Side-chain changes in a nanobody modelled against a Bacillota NUDIX protein

The target was a NUDIX domain-containing protein from Bacillota, possibly one domain of a longer chain, and the binder was a nanobody of 113 residues. All structures and outcomes were computed rather than measured, so every effect on binding is a prediction.

Target sequence: MIRKSSALIINNNKMLVVKKKKNPTHYILPGGKIENSETPLDALKRELNEEINLNTVDNDFDFLGIFYTNSQFENSQLETYLFHLNNKKINGEIIIGREIGSYEWISLDDGQRSDLSSGITEFAIKEALKIGNKNDE

Starting nanobody: DVQLVESGGGLVQPGGSLRLSCAASESISDDNPMAWYRQGPGEQRELVAVILPGGQIHYADSVKGRFTISRDNAKNMVYLLMSNLRPEDTAVYYCNRGPRPPWGQGTQVTVSS

Modelled complex:
């Protein structure tokens, strides 16, 4: 079991996704593996700083749920703690860190792309749409 | 293989209270999530409350302010204190370390006048 923390970062009905230089074939959510001494939020805050130069605190996040997917490359189940970055404004410009090769703001309406990881297609877009519908109240 | 056994359900009138219990077969540490889920008739199983690793607690909006999740690691127990119960809280309640099999039998809560 590999444990990860990931962030939904949404701006104008678009969701932020990144590609790591080591694995440039698929976009993934910002985030990464939870290290042994970290809480899920500790790991997420560290990864957001490292990957997109974003400084965050616990109160910037709402918890969305725990999700399971299979990793094709590690032959193991992924347990993902998913958070929504709700209380911090992002203006659409991203300064990527050294390990990130590229980023994109993808439309929530076009979730059928073949270059998106299973985490994005299986749960992240659905959760982001729930947030969008709630805000459209 | 951690086994989780739910108990404490029953029939209660609207406005009533119940305390659900979850007995774990192995030690529960603060490094593990512990959660309550529920499934009403014809509905999908939904998250009710969770204690995340490190102790942060989250509640579903529908139960916030009425339900309290807690854990007693010395007794390998997780609890859900439910107050001001409503008919829409009628469901089978399950505890788990995440939304993954195996699920226990659950404990039925029925809120009816």
């Amino acid at each position: 079991m590999i444990r990860k923390s990931s962030a939904l970062i949404i701006n104008n009905n678009k969701m932020l996704v990144v590609k790591k230089k080591k694995n440039p074939t698929h976009y993934i959510l910002p985030g990464g593996k939870i290290e042994n001494s970290e809480t899920p939020l500790d790991a997420l805050k560290r990864e957001l700083n490292e990957e997109i130069n974003l400084n965050t605190v616990d109160n910037d996040f709402d918890f969305l749920g725990i999700f399971y997917t299979n990793s094709q490359f590690e032959n193991s189940q992924l347990e993902t703690y998913l958070f929504h970055l709700n209380n911090k404004k992002i203006n659409g410009e991203i300064i990527i860190g050294r390990e990130i090769g590229s980023y994109e703001w993808i439309s929530l309406d076009d979730g059928q792309r073949s270059d998106l990881s299973s985490g994005i297609t299986e749960f992240a877009i659905k959760e982001a749409l729930k947030i969008g519908n709630k805000n459209d109240e | 293989d951690v086994q989780l056994v739910e108990s404490g359900g029953g029939l209660v009138q609207p406005g009533g209270s119940l305390r659900l219990s979850c007995a774990a077969s192995e030690s529960i540490s603060d490094d593990n999530p512990m959660a309550w889920y529920r499934q009403g008739p014809g509905e999908q199983r939904e998250l009710v409350a969770v204690i995340l690793p490190g102790g942060q607690i989250h509640y579903a909006d529908s139960v916030k302010g009425r339900f309290t999740i807690s854990r007693d690691n010395a007794k390998n127990m997780v609890y859900l204190l439910m107050s001001n119960l409503r008919p829409e809280d009628t469901a089978v309640y399950y505890c788990n370390r995440g939304p993954r099999p195996p699920w226990g039998q659950g404990t039925q809560v029925t809120v009816s006048s």

The site lay mainly on the target's strands, where F63, I66, Y68, Y81 and F83 formed a largely hydrophobic face, with R3 and the helical P40 nearby. Residues are numbered sequentially along each chain, not by an antibody scheme. At the outset, the nanobody's L47, V50, L52 and H58 all rested on target F63. L52 also reached Y81 and F83, and P53 lay against P40 and Y81. P33 and P99 touched I66, P99 and R100 touched Y68, and the backbone of D31 hydrogen-bonded to R3. Framework D61 formed a salt bridge with target K134. Each mutant was built on, and compared with, the best design so far, called the incumbent.

The G55N mutant was about as good a predicted binder as the starting design. Neither glycine nor asparagine at this CDR2 position made a steady contact with the target, and the swap was not kept.

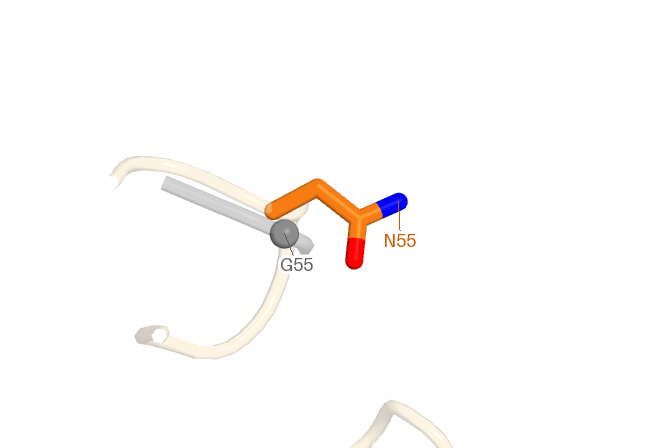
The G55N swap, with the old side chain in gray and the new in orange; target residues, blue in these close-ups, are too distant to appear here. Throughout, dashed lines are the polar contacts of just the one model drawn; the text follows the consensus of the predictions, so the two can differ.

P33V+P99N gave a better predicted binder and became the incumbent. In CDR1, valine kept the proline's contact with target I66 and also reached Y81. In CDR3, asparagine gave up the proline's packing on I66 and Y68 for a hydrogen bond to the I66 backbone, while the backbone of neighbouring G98 gained one to Y68. Removing a proline may have let this loop settle against the target strand, but because the swaps came together, neither could be credited alone.

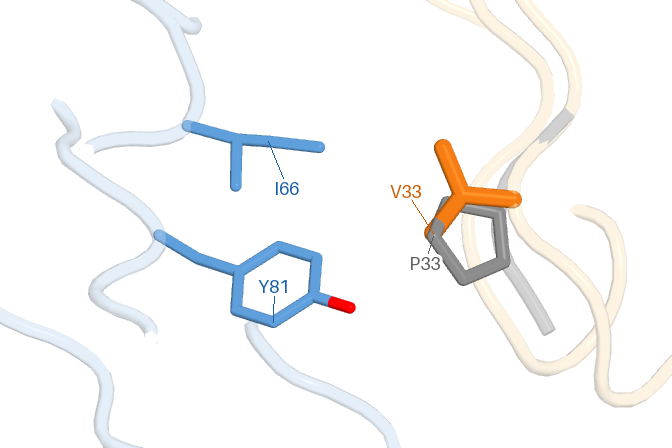
The P33V swap, with target I66 and Y81.

With N99L, the nanobody was a much poorer predicted binder, and no reliable complex emerged. Leucine is close to asparagine in size but lacks its amide, so its side chain could not renew the hydrogen bond to the target's I66 backbone. That bond probably mattered more than any extra hydrophobic surface.

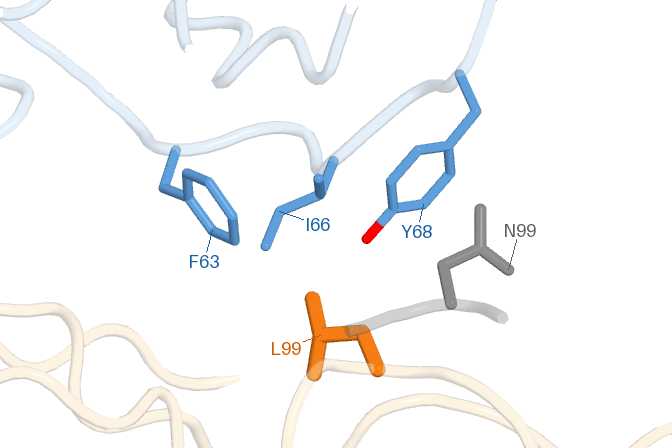
The N99L swap, with target F63, I66 and Y68.

Q56E made a better predicted binder and was carried forward. The CDR2 glutamine had simply leaned on target L41. Glutamate lay along T39, P40 and L41, hydrogen-bonding to T39 and to the L41 backbone. A carboxylate suits the start of a helix, where backbone NH groups often lack partners, and this may explain the gain. Elsewhere, the nanobody's D31 engaged R3 through both a backbone hydrogen bond and a salt bridge, although P53 lost touch with P40.

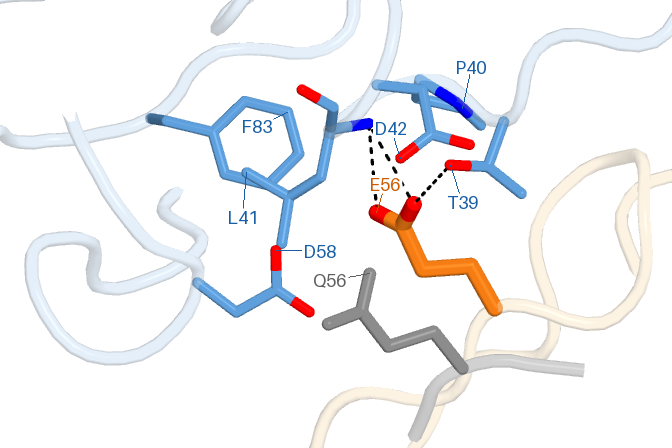
The Q56E swap, with target T39, P40, L41, D42, D58 and F83.

The G54S+R100I mutant was a far poorer predicted binder and could not be placed on the target with confidence. G54 in CDR2 had only grazed target T39, whereas R100 in CDR3 had lain against Y68. Serine may have strained a turn suited to glycine, or the short, branched isoleucine may have failed to replace arginine on the ring. The two possibilities could not be separated.

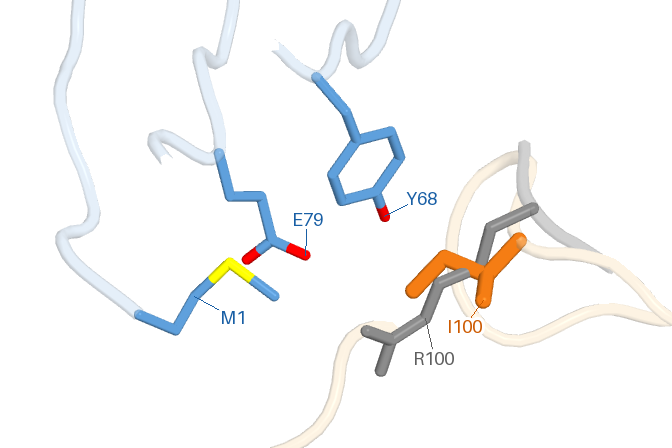
R100I laid onto the earlier design's pose, with target M1, Y68 and E79.

N32D left the nanobody neither a better nor a poorer predicted binder to any clear degree. This CDR1 residue had no lasting contact with the target as either amide or acid, so the added charge apparently found no partner. The incumbent retained N32.

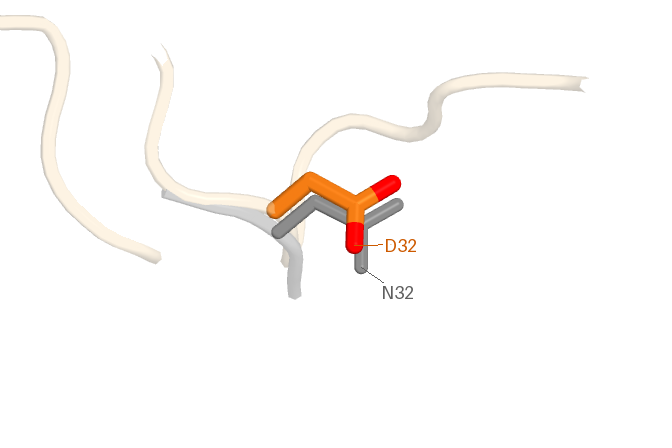
The N32D swap, with no target residue close enough to be drawn.

A much poorer predicted binder resulted from D31G+V33T. Glycine only brushed target R3, in place of the aspartate's salt bridge and backbone hydrogen bond. Threonine still packed on I66 but met Y81 with a hydrogen bond instead of nonpolar contact. Losing the charge pair was a plausible cause, though putting a hydroxyl on this hydrophobic face could also have contributed.

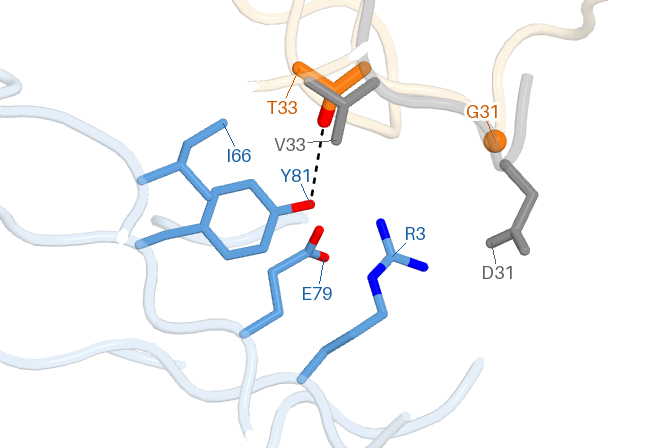
The D31G and V33T swaps, with target R3, I66, E79 and Y81.

R100K, too, was a far poorer predicted binder. Lysine preserved the positive charge and still packed on target Y68, yet over in CDR2, E56 lost its hydrogen bond to the L41 backbone. Arginine's flat guanidinium group may sit better against an aromatic ring than an amine does, which would also fit the earlier isoleucine mutant. The contacts alone did not account for so large a drop.

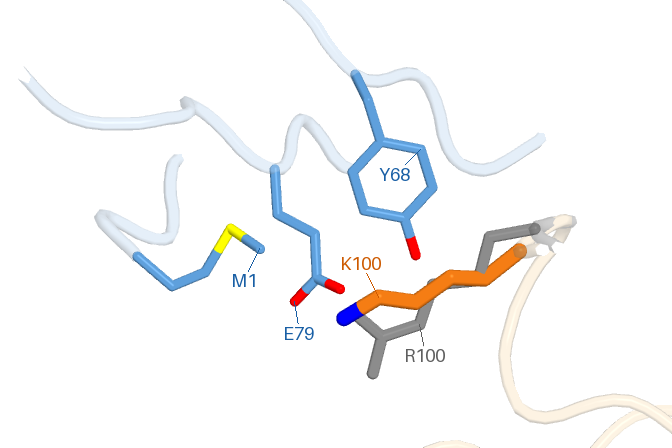
The R100K swap, with target M1, Y68 and E79.

G98A produced a much poorer predicted binder, with no dependable pose. The CDR3 glycine had hydrogen-bonded to target Y68 through its backbone. Alanine adds only a methyl group, which suggested that the loop either had little room here or needed a conformation that glycine adopts most easily.

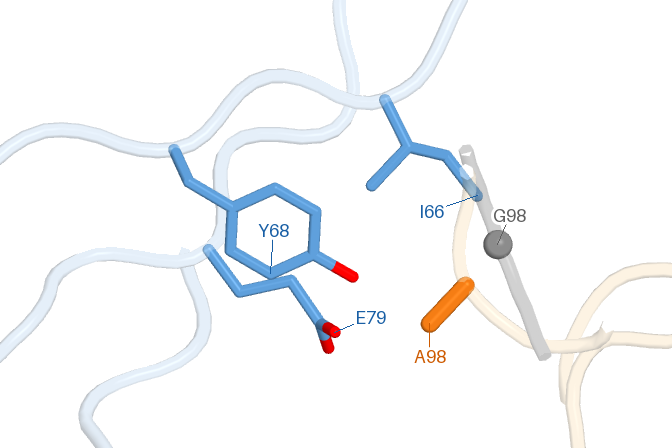
The G98A swap, with target I66, Y68 and E79.

For D31H+L52T, the result was a far poorer predicted binder whose position on the target was unresolved. Histidine removed the negative charge that had paired with target R3. Threonine put a smaller, more polar residue where the CDR2 leucine had spanned P40, F63 and Y81. Either loss could have been responsible.

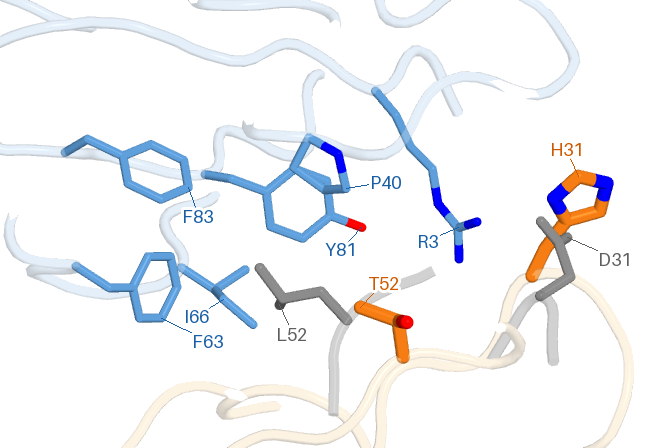
D31H and L52T laid onto the earlier design's pose, with target R3, P40, F63, I66, Y81 and F83.

The H58M mutant was a much poorer predicted binder. The CDR2 histidine had rested on target F63, whereas methionine packed on F61 and F83. Although P53 regained P40, the nanobody's D31 lost its bonds to R3, and E56 lost its hydrogen bond to T39 and came close to the like charge of target D58. The flexible side chain seemed to have found a different niche at the expense of polar contacts across the interface.

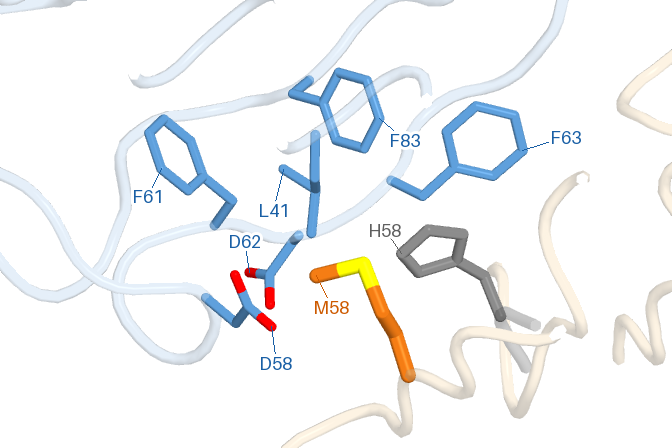
The H58M swap, with target L41, D58, F61, D62, F63 and F83.

G98W yielded a poorer predicted binder. In place of glycine's backbone bond to target Y68, tryptophan spread over F63, G65 and I66 and hydrogen-bonded to the I66 backbone. Meanwhile the nanobody's N99 lost its own bond to that backbone, V33 left Y81, and L47 left F63. The indole thus appeared to displace established contacts. Its new ones may explain why it cost less than alanine had.

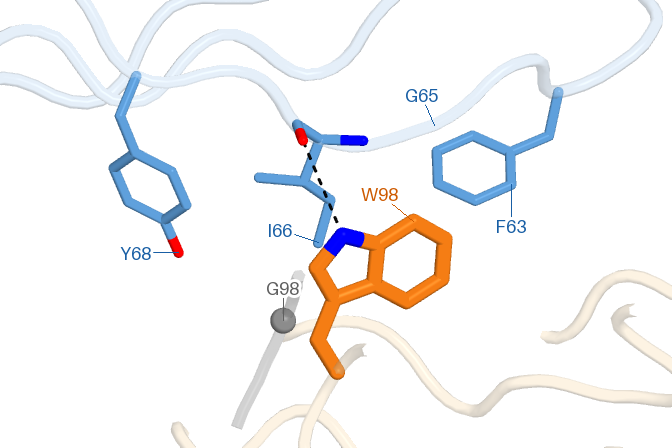
The G98W swap, with target F63, G65, I66 and Y68.

With H58G, the design was a far poorer predicted binder and had no trustworthy docked structure. Glycine removed the ring that had covered target F63 and probably loosened the local backbone as well. Taken with the methionine result, this suggested that the position needed a compact, flat side chain seated on F63.

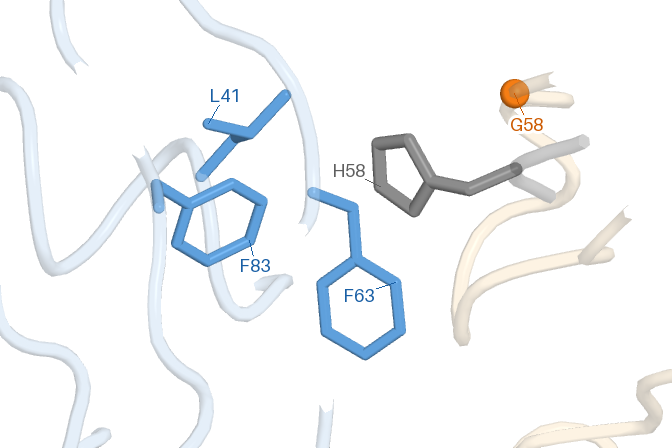
The H58G swap, with target L41, F63 and F83.

G55N, now made alongside V33, E56 and N99, was a better predicted binder and became the incumbent. As before, neither residue touched the target steadily, but the nanobody's L52 gained packing on target I66. Asparagine tolerates many of the turn conformations open to glycine and may have steadied CDR2 in this background. The contacts did not establish why the same swap had earlier made no clear difference.

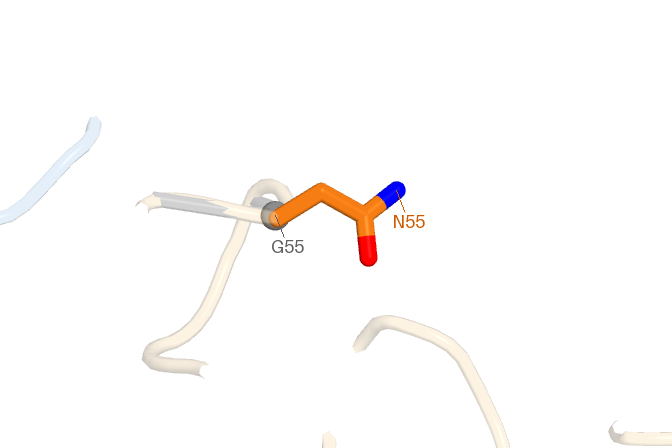
The G55N swap, with no target residue near enough to be shown.

G98L was a much poorer predicted binder, for which no convincing complex was obtained. Like alanine and tryptophan, leucine added bulk where glycine's backbone had bonded to target Y68. Small, medium and large replacements had all cost something, consistent with a need for glycine's size or flexibility.

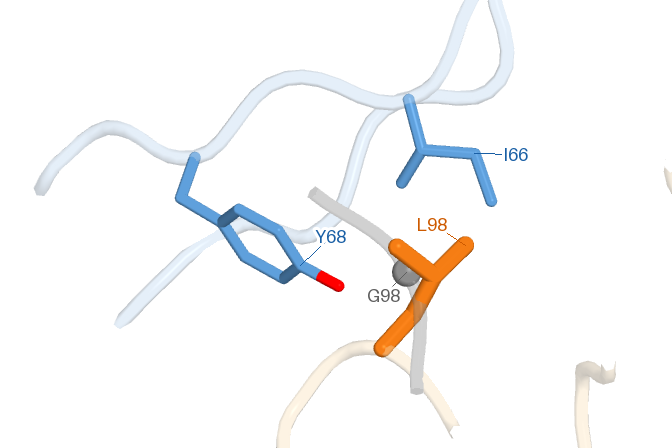
The G98L swap, with target I66 and Y68.

L52A gave a far poorer predicted binder. Leucine had bridged target P40, F63, I66 and Y81, and alanine kept only P40 and Y81. The nanobody's H58 also lost contact with F83, and new packing of P53 on R3 did not compensate. Shortening the side chain probably left the middle of the hydrophobic face underfilled, as threonine may have done in the earlier double mutant.

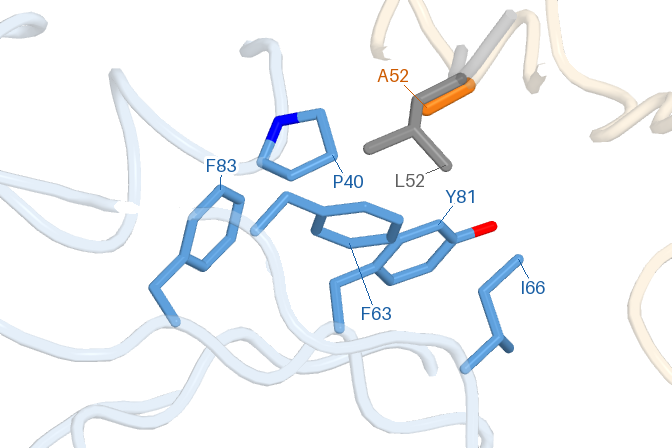
The L52A swap, with target P40, F63, I66, Y81 and F83.

The best design overall carried P33V+G55N+Q56E+P99N. It was a far better predicted binder than the starting nanobody, and its interface was modelled with confidence.

Final nanobody: DVQLVESGGGLVQPGGSLRLSCAASESISDDNVMAWYRQGPGEQRELVAVILPGNEIHYADSVKGRFTISRDNAKNMVYLLMSNLRPEDTAVYYCNRGNRPPWGQGTQVTVSS

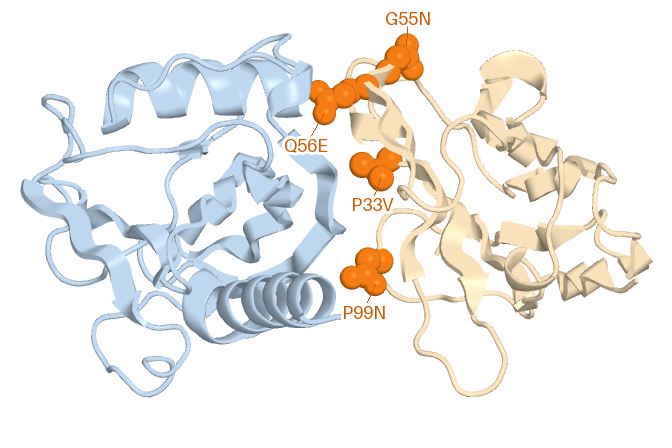
The whole final complex, with the target in pale blue, the nanobody in pale orange and the side chains that differ from the start as orange spheres.

Taken together, the predictions favored a binder that filled the target's hydrophobic face and secured its edges with polar bonds. At the centre, they favored a leucine-sized residue at nanobody position 52, reaching P40, F63, I66 and Y81, and histidine at 58, against L41, F63 and F83. In the final model, L47 and V50 added cover on F63, and V33 and P53 on Y81. At the edges, they favored glutamate at 56 for T39 and the L41 backbone, asparagine at 99 for the I66 backbone, and glycine at 98 and arginine at 100 for Y68. Aspartate at 31 appeared to suit R3, although it was only replaced in double mutants. Asparagine at 55 helped indirectly, and only in the later background. The nanobody's D61 ended near the like charge of target D62, but no swap tested its effect. The predictions argued against shrinking 52, removing the ring at 58, adding a side chain at 98, making 99 hydrophobic, or assuming that lysine could stand in for arginine at 100.